A surface that sets exposed hydrophobic side chains next to arginines and a lysine poses a chemical problem: a binder has to cover the nonpolar parts without stranding the charges away from water. Here that surface is formed by helices and loops of a DNA-binding protein from Oscillospiraceae, and the binder is an antibody Fv. Nothing here was measured in the laboratory, and all structures and effects on binding are computed predictions.

Target sequence: MNSELVRKLREQYPNHIPLDVAAPLLGVSQRQLSKLIAAGREPFSLIGANIGIQQRYVRVYTERLIAYLNGELF

Starting Fv: VH: EVQLQQPGPVLVKPGPSVKISCKASGFTFTGYTMHWVKQSHGKSLEWIGLVSPRFGFAYYNQQFKGKATLTVDTSSSTAYMDLNSLTSEDSAVYYCTRDDGKKDILDVWGTGTTVTVSS VL: QIVLTQSPALMAASPGEKVTITCSVSSSIESRALHWYQQKSETSPKPWIYGGSKLASGVPVRFSGSGSGTSYSLTISSMEAEDAATYYCQQDKQLPETFGGGTKLEIK

Backbone model:
Amino acid sequence: MNSELVRKLREQYPNHIPLDVAAPLLGVSQRQLSKLIAAGREPFSLIGANIGIQQRYVRVYTERLIAYLNGELF
Amino acid sequence: EVQLQQPGPVLVKPGPSVKISCKASGFTFTGYTMHWVKQSHGKSLEWIGLVSPRFGFAYYNQQFKGKATLTVDTSSSTAYMDLNSLTSEDSAVYYCTRDDGKKDILDVWGTGTTVTVSS
Amino acid sequence: QIVLTQSPALMAASPGEKVTITCSVSSSIESRALHWYQQKSETSPKPWIYGGSKLASGVPVRFSGSGSGTSYSLTISSMEAEDAATYYCQQDKQLPETFGGGTKLEIK
């Protein structure tokens, strides 16, 4: 992933990236990304989680997404 | 024009594997997720899984995990499905299809590949 | 997983008749997640109605979709011979995505 893009993502989204920003980076639609994370299987269970009441909210963690896109997710 | 081209019918023996291609044309391949669907006996449609051409990751229906492998080759704009350990239960028509991404409907369907596993 | 049950499995209609096909969903979904496909013999499925009610490109206006929650329908206001096909509903609310068993519509 482009180092300039990584710097901008960290500045603008220090903790969480909105789904509409994260989804294009992963080559999926926003709804697809939400469903993939909600399904609870890797790799998407490592980069995000359902965090809302009644599982209505999906969150993507900035550093985990960056690590995944760089082939470094642990 | 937007197309997904699949091979014609294949007749295979039980045991080995078959790899089905899905050649995309008329759109930016890396902009859409590709899905695969099994149709048994001209009736039941079963979702096999999806693949993202941008990263090549795949997500499988649990019923097909271990049976199907979904891959892409972005240089040729082609998605692939590999079916292993073939049995007569794998005899079906297999479609690749494109997720619209905005409307979320599967908007472009491949020509379909009939797989017949002989005894 | 979310189960879709279509009714009837098979029906016939004369030209000009109103046709209604139903799709019952095992748990409530938003209409955005409910789609319909038309499949004619020996051909691939075609997108027909998306988001519960919106017509795909090229679909005649005699078709409509409606419903919410656990109950959805596809309606043809006046049956034409070219409408004979199998219709499938599909949900994309949850993975795995699932399809109804289909409704085969024949012309009398």

Binder residues carry H: or L: for the heavy or light chain and are numbered sequentially along each, while residues without a prefix belong to the target. At the start, CDR-H2 lies over Leu26, Val28, Leu36, Phe44 and Leu69 and reaches Arg41. CDR-H3 and the light chain face Arg31, Gln32 and Lys35. Each trial is compared with the template, the best design up to that point.

The first trial is L:L95E, in CDR-L3, where the leucine rests against Lys35 and Leu36. The variant is inferior by the score, and the model cannot place it reliably, so its contacts are unknown. Glutamate might have paired with Lys35, but it gives up a nonpolar contact and adds a charge near L:Glu97, which already serves that lysine.

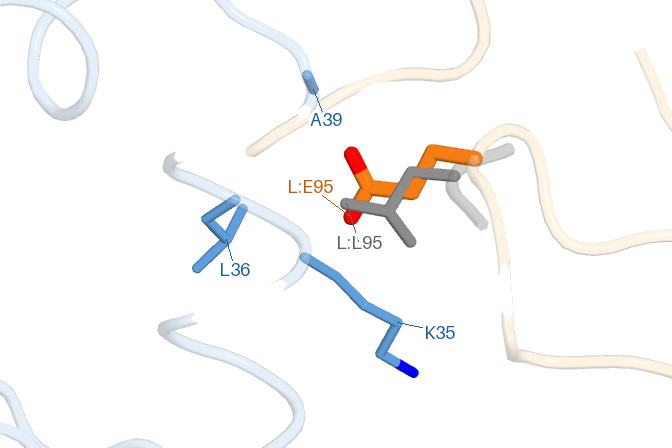
L:L95E overlaid on the template's pose near Lys35, Leu36 and Ala39, with the old side chain gray, the new one orange and target residues blue. Each close-up shows one of several predicted models, with close polar atoms joined by dashes; a bond that most other predictions lack is treated as absent in the text.

In CDR-H2, H:Y59R replaces a tyrosine that lies against Leu36, Ala39 and Arg41 and hydrogen-bonds to the arginine. The substitution is predicted to diminish binding. No dependable pose emerges, plausibly because a ring has been exchanged for a positive charge beside Arg41.

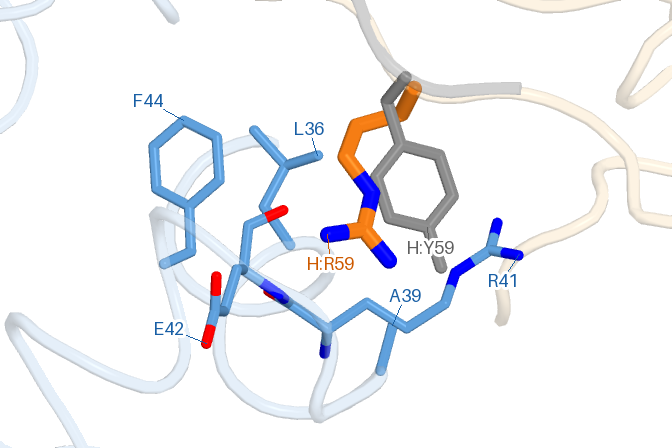
H:Y59R overlaid on the template's pose, with Leu36, Ala39 and Arg41.

Trial 3 combines H:R54V+H:D99N+L:A33D. In the template, H:Arg54 of CDR-H2 touches Gly27, H:Asp99 of CDR-H3 hydrogen-bonds to Gln32, and L:Ala33 of CDR-L1 only grazes Arg31. The combination is about level by the score and is not kept. Valine and asparagine preserve the old contacts, L:Asp33 forms a salt bridge with Arg31, and H:Asp104 gains a hydrogen bond to Ser29, while L:Arg32 loses its packing against Arg31. The extra salt bridge brings no net gain, although the three effects could be masking one another.

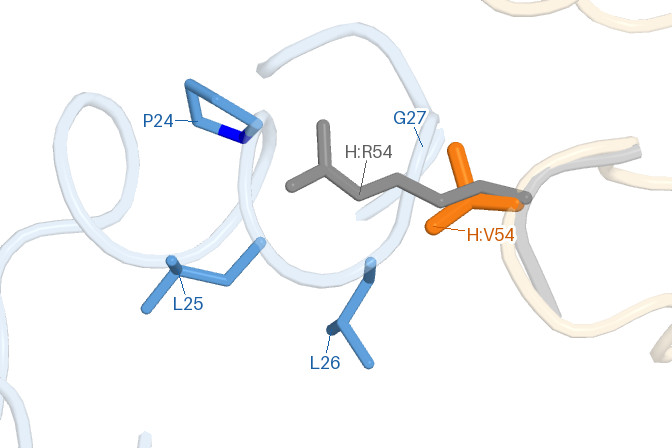
H:R54V beside Pro24, Leu25, Leu26 and Gly27.

H:S52I alters a CDR-H2 serine that hydrogen-bonds to the backbone of Leu26 and Gly27. This design is more likely to bind, by the model, and becomes the template. The isoleucine nestles against Val28 and Phe44, and H:Phe57 trades contact with Leu36 for Pro43. H:Thr33 leaves Val28, and H:Tyr60 loses its backbone hydrogen bond to Arg41. Covering hydrophobic surface here appears to be worth more than the serine's hydrogen bonds, which water can also supply.

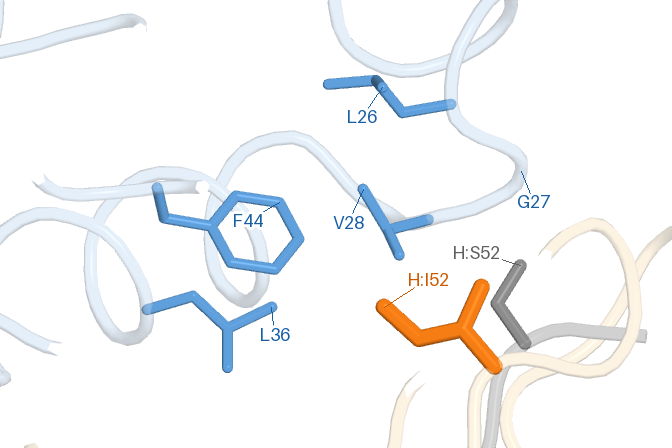
H:S52I among Leu26, Gly27, Val28, Leu36 and Phe44.

Next, H:D104N removes the charge from a CDR-H3 aspartate that hydrogen-bonds to Ser29 and lies along Arg31, forming a salt bridge with it. The model rates the variant less likely to bind. Asparagine retains the hydrogen bond and the packing but cannot make the salt bridge, and small contact gains in CDR-H2 do not compensate. Since the two side chains are nearly the same shape, the lost charge is the probable cause.

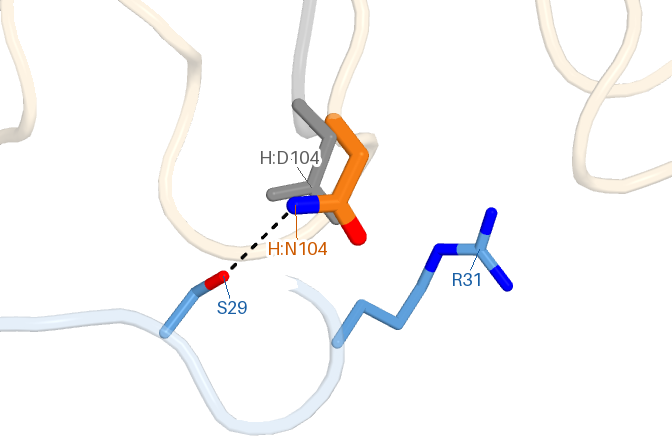
H:D104N with Ser29 and Arg31.

L:K93L changes a CDR-L3 lysine at the fringe of Arg31 and Lys35. Predicted binding is essentially unchanged, and the template stays. The leucine's backbone hydrogen-bonds to Gln55, and H:Arg54 shifts from Gly27 to the backbone of Leu25. The lysine is probably too peripheral for its charge to matter much.

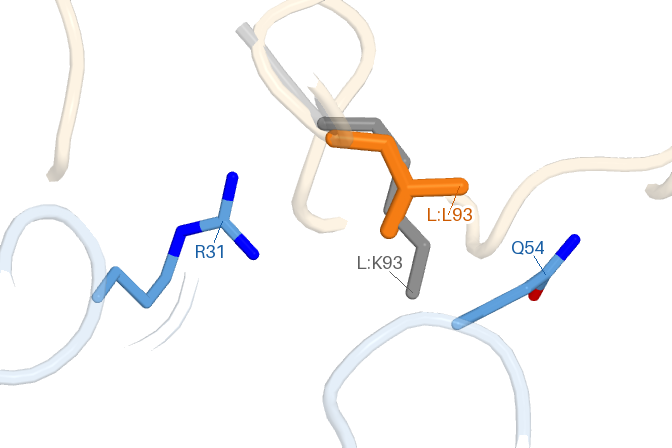
L:K93L with Arg31 and Gln54.

Trial 7 is H:T30E+H:H35N+H:D104W. In CDR-H1, H:Thr30 brushes Gly27 and H:His35 hydrogen-bonds to Gln32, while H:Asp104 engages Ser29 and Arg31. The result is far inferior by the score, with no trustworthy model of the complex. Losing the acid fits the result for H:D104N, and tryptophan adds considerable bulk, but the damage cannot be assigned to any one of the three substitutions.

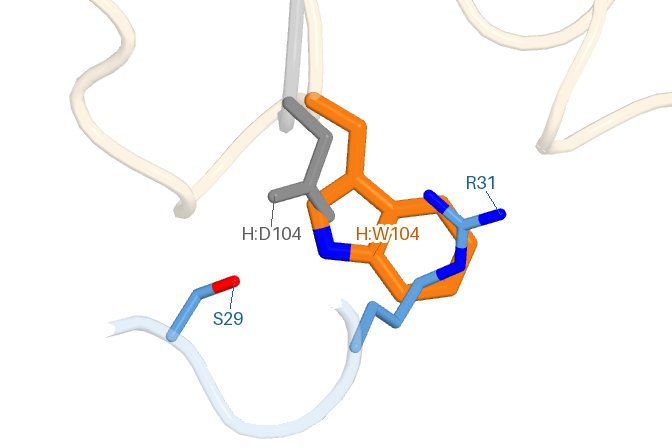
H:D104W overlaid on the template's pose, with Ser29 and Arg31.

H:Y59K returns to the tyrosine resting on Leu36, Ala39 and Arg41. It is predicted to diminish binding sharply, and the pose again becomes uncertain. Arginine and lysine have now both fared poorly here, which suggests that a long, flexible cation is a bad neighbor for Arg41 and a poor cover for Leu36.

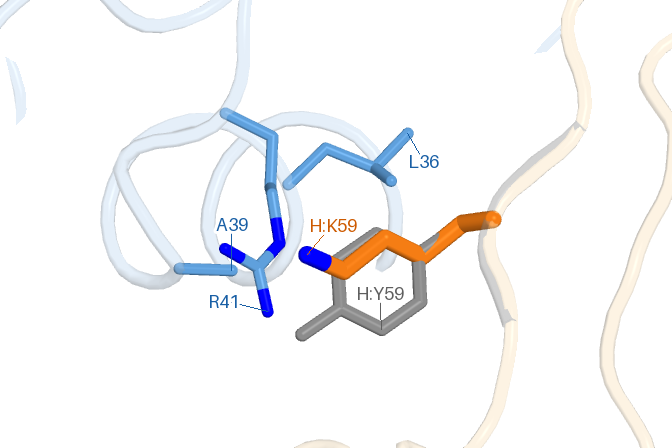
H:Y59K overlaid on the template's pose, with Leu36, Ala39 and Arg41.

H:F55V shrinks a CDR-H2 residue whose ring contacts Leu26, Tyr68 and Leu69. The substitution is predicted to boost binding greatly and is carried forward. Valine keeps Leu26 and Tyr68 but not Leu69, and H:Arg54 settles against Leu26 while giving up a hydrogen bond to the Pro24 backbone. These contacts do not explain so large a gain. Perhaps a compact side chain lets the loop seat more comfortably.

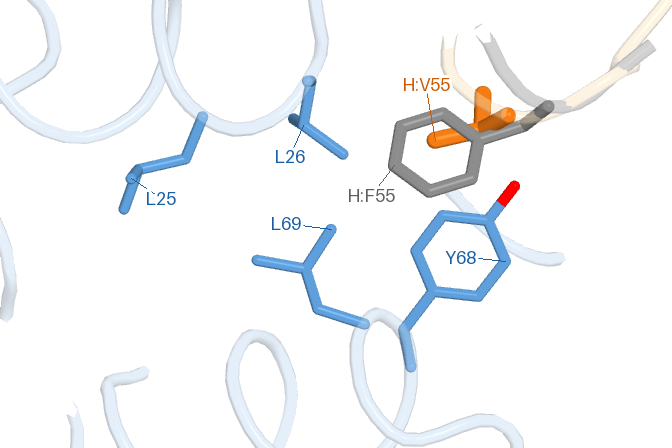
H:F55V among Leu25, Leu26, Tyr68 and Leu69.

L:K93L is tried again on the new template, where the lysine still only skims Arg31 and Lys35. The score shows no real difference, and lysine is retained. Leucine stays just as marginal, and H:Val55 loses touch with Leu26. The same outcome on two templates suggests that this side chain contributes little.

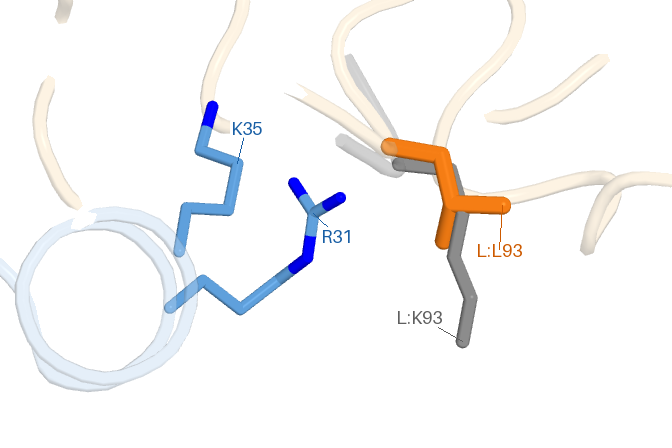
L:K93L with Arg31 and Lys35.

H:Y32D replaces a CDR-H1 tyrosine that has only a glancing contact with Gly27. The variant is about as likely to bind, by the model, and is set aside. The aspartate remains at the edge, with no charged partner. H:Val55 slips off Leu26 and the salt bridge from H:Asp104 to Arg31 disappears without apparent cost, a caution against reading too much into one modelled contact.

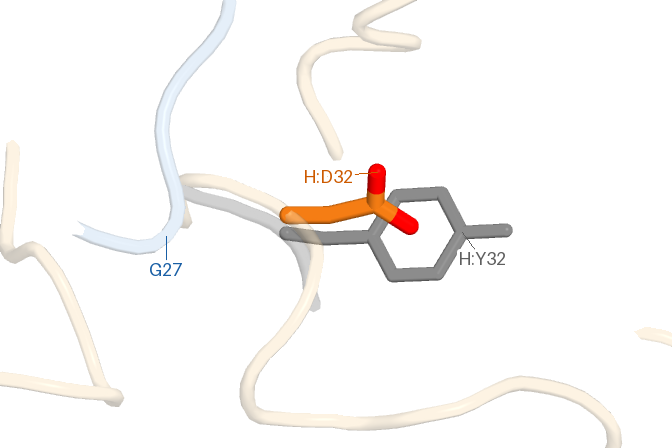
H:Y32D near Gly27.

Trial 12 joins H:Y59H+L:L95D+L:E97K. Beforehand, H:Tyr59 covers Leu36, Ala39 and Arg41, L:Leu95 lies against Lys35 and Leu36, and L:Glu97 of CDR-L3 forms a salt bridge with Lys35. The set is superior by the score, and all three substitutions enter the template. Histidine keeps the contact with Leu36 and hydrogen-bonds to Arg41. L:Asp95 takes over the salt bridge to Lys35, and both it and L:Lys97 hydrogen-bond to Gln32, although L:Lys97 sits close to the like charge of Lys35.

Elsewhere, H:Thr33 gains hydrogen bonds to the Gly27 backbone, H:Leu50 meets Gln32, and H:Lys65 is no longer close to Arg41, while H:Arg54 leaves Gly27 and H:Phe57 leaves Pro43. This trial alone cannot divide the credit. The contrast with L:L95E may reflect aspartate's shorter reach, or the fact that the acid is now relocated within the loop instead of doubled.

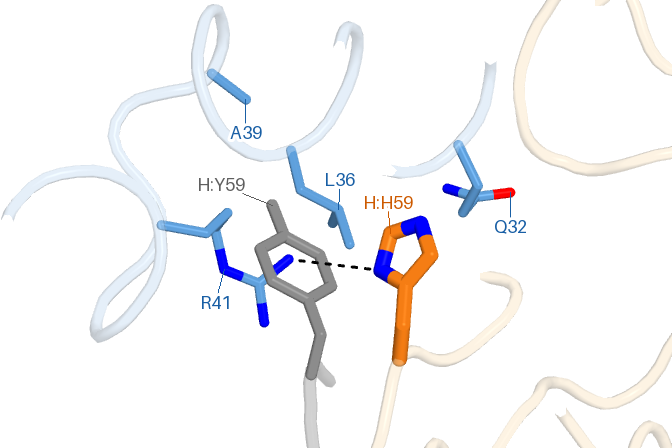
H:Y59H with Gln32, Leu36, Ala39 and Arg41.

H:V55F+H:H59Y+L:D95L restores three starting residues. The valine now touches Pro43, Phe44 and Tyr68, the histidine meets Leu36 and Arg41, and the aspartate engages Gln32 and Lys35. By the model, this variant is much less likely to bind, and it has no well-defined pose. Its sequence differs from the template of trial 4, which does dock, only by L:E97K. That suggests L:Lys97 needs support, most plausibly from L:Asp95, without which it would face Lys35 with neither acid present.

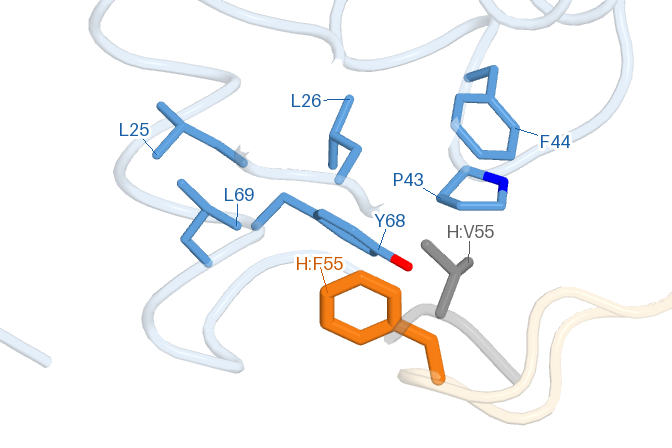
H:V55F overlaid on the template's pose, with Leu26, Pro43, Phe44, Tyr68 and Leu69.

H:F57P replaces the CDR-H2 ring that spans Leu36, Arg41 and Phe44. It is far inferior by the score. Proline hardly reaches Pro43, H:Ile52 loses Phe44, and H:Val55 no longer lies against Tyr68. New hydrogen bonds from H:Arg54 to the backbone of Pro24 and Leu25, and from the H:Val55 backbone to Tyr68, do not make up for this. The ring probably anchors the hydrophobic cluster, though proline may also distort the loop.

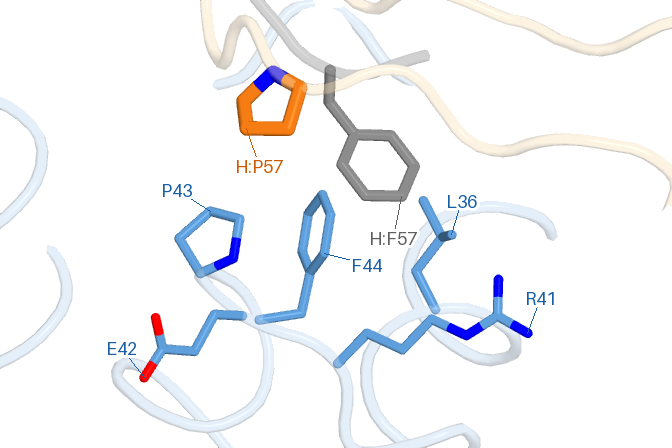
H:F57P with Leu36, Arg41, Pro43 and Phe44.

H:H59Y is then tested alone, replacing the histidine that touches Leu36 and hydrogen-bonds to Arg41. The substitution is predicted to diminish binding. Tyrosine lies against both residues but makes no hydrogen bond, and L:Asp95 adds some contact with Lys35. This isolates a benefit of histidine in the present template, where its smaller, largely neutral ring seems better placed to accept a hydrogen bond from Arg41.

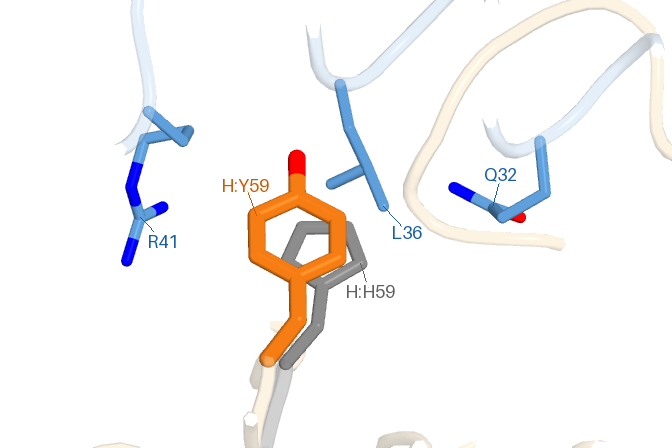
H:H59Y with Gln32, Leu36 and Arg41.

H:G101N adds a side chain in CDR-H3, where the glycine makes only faint contact with Ser29 and Gln30. It is predicted to leave binding about the same and is not adopted. Asparagine hydrogen-bonds to the Gly27 backbone and lies against Val28 and Ser29. The contacts do not explain the lack of gain, though the cost of removing water from the amide could offset them.

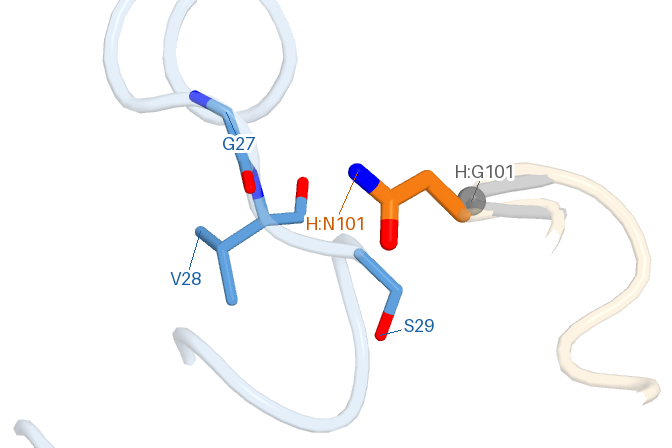
H:G101N with Gly27, Val28 and Ser29.

The best design overall is that of trial 12, carrying H:S52I+H:F55V+H:Y59H+L:L95D+L:E97K. It is far superior to the start by the score, and its interface is modelled with confidence.

Final Fv: VH: EVQLQQPGPVLVKPGPSVKISCKASGFTFTGYTMHWVKQSHGKSLEWIGLVIPRVGFAHYNQQFKGKATLTVDTSSSTAYMDLNSLTSEDSAVYYCTRDDGKKDILDVWGTGTTVTVSS VL: QIVLTQSPALMAASPGEKVTITCSVSSSIESRALHWYQQKSETSPKPWIYGGSKLASGVPVRFSGSGSGTSYSLTISSMEAEDAATYYCQQDKQDPKTFGGGTKLEIK

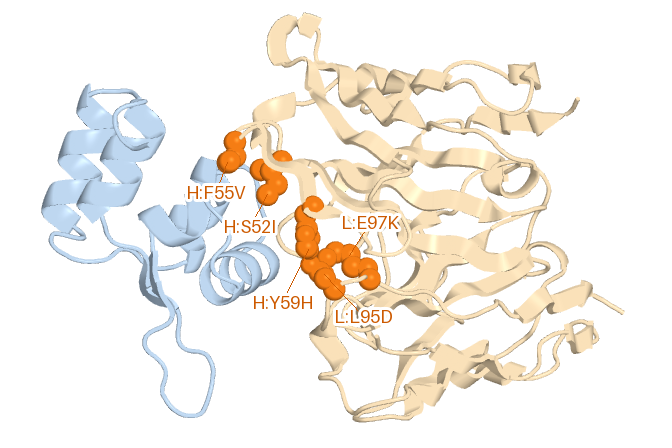
The final complex, with the target pale blue, the binder pale orange and the side chains that differ from the start as orange spheres.

For this target, the predictions favor a hydrophobic CDR-H2 with each side chain sized to its place: isoleucine at H:52 against Val28 and Phe44, a compact valine at H:55 by Pro43, Phe44 and Tyr68, and an aromatic ring at H:57 across Leu36, Arg41 and Phe44. At H:59 they favor histidine, which both covers Leu36 and hydrogen-bonds to Arg41.

On the charged side, they favor aspartate at H:104 beside Ser29 and Arg31, and an acid in CDR-L3 for Lys35, best supplied here by L:Asp95 alongside L:Lys97, with both reaching Gln32. L:Asp92 also pairs with Arg31 but was never varied. The substitutions tried at H:32, H:101 and L:93 make little predicted difference. The predictions argue against arginine or lysine at H:59, proline at H:57, phenylalanine at H:55, loss of the charge at H:104, glutamate at L:95 beside L:Glu97, and lysine at L:97 without a neighboring acid.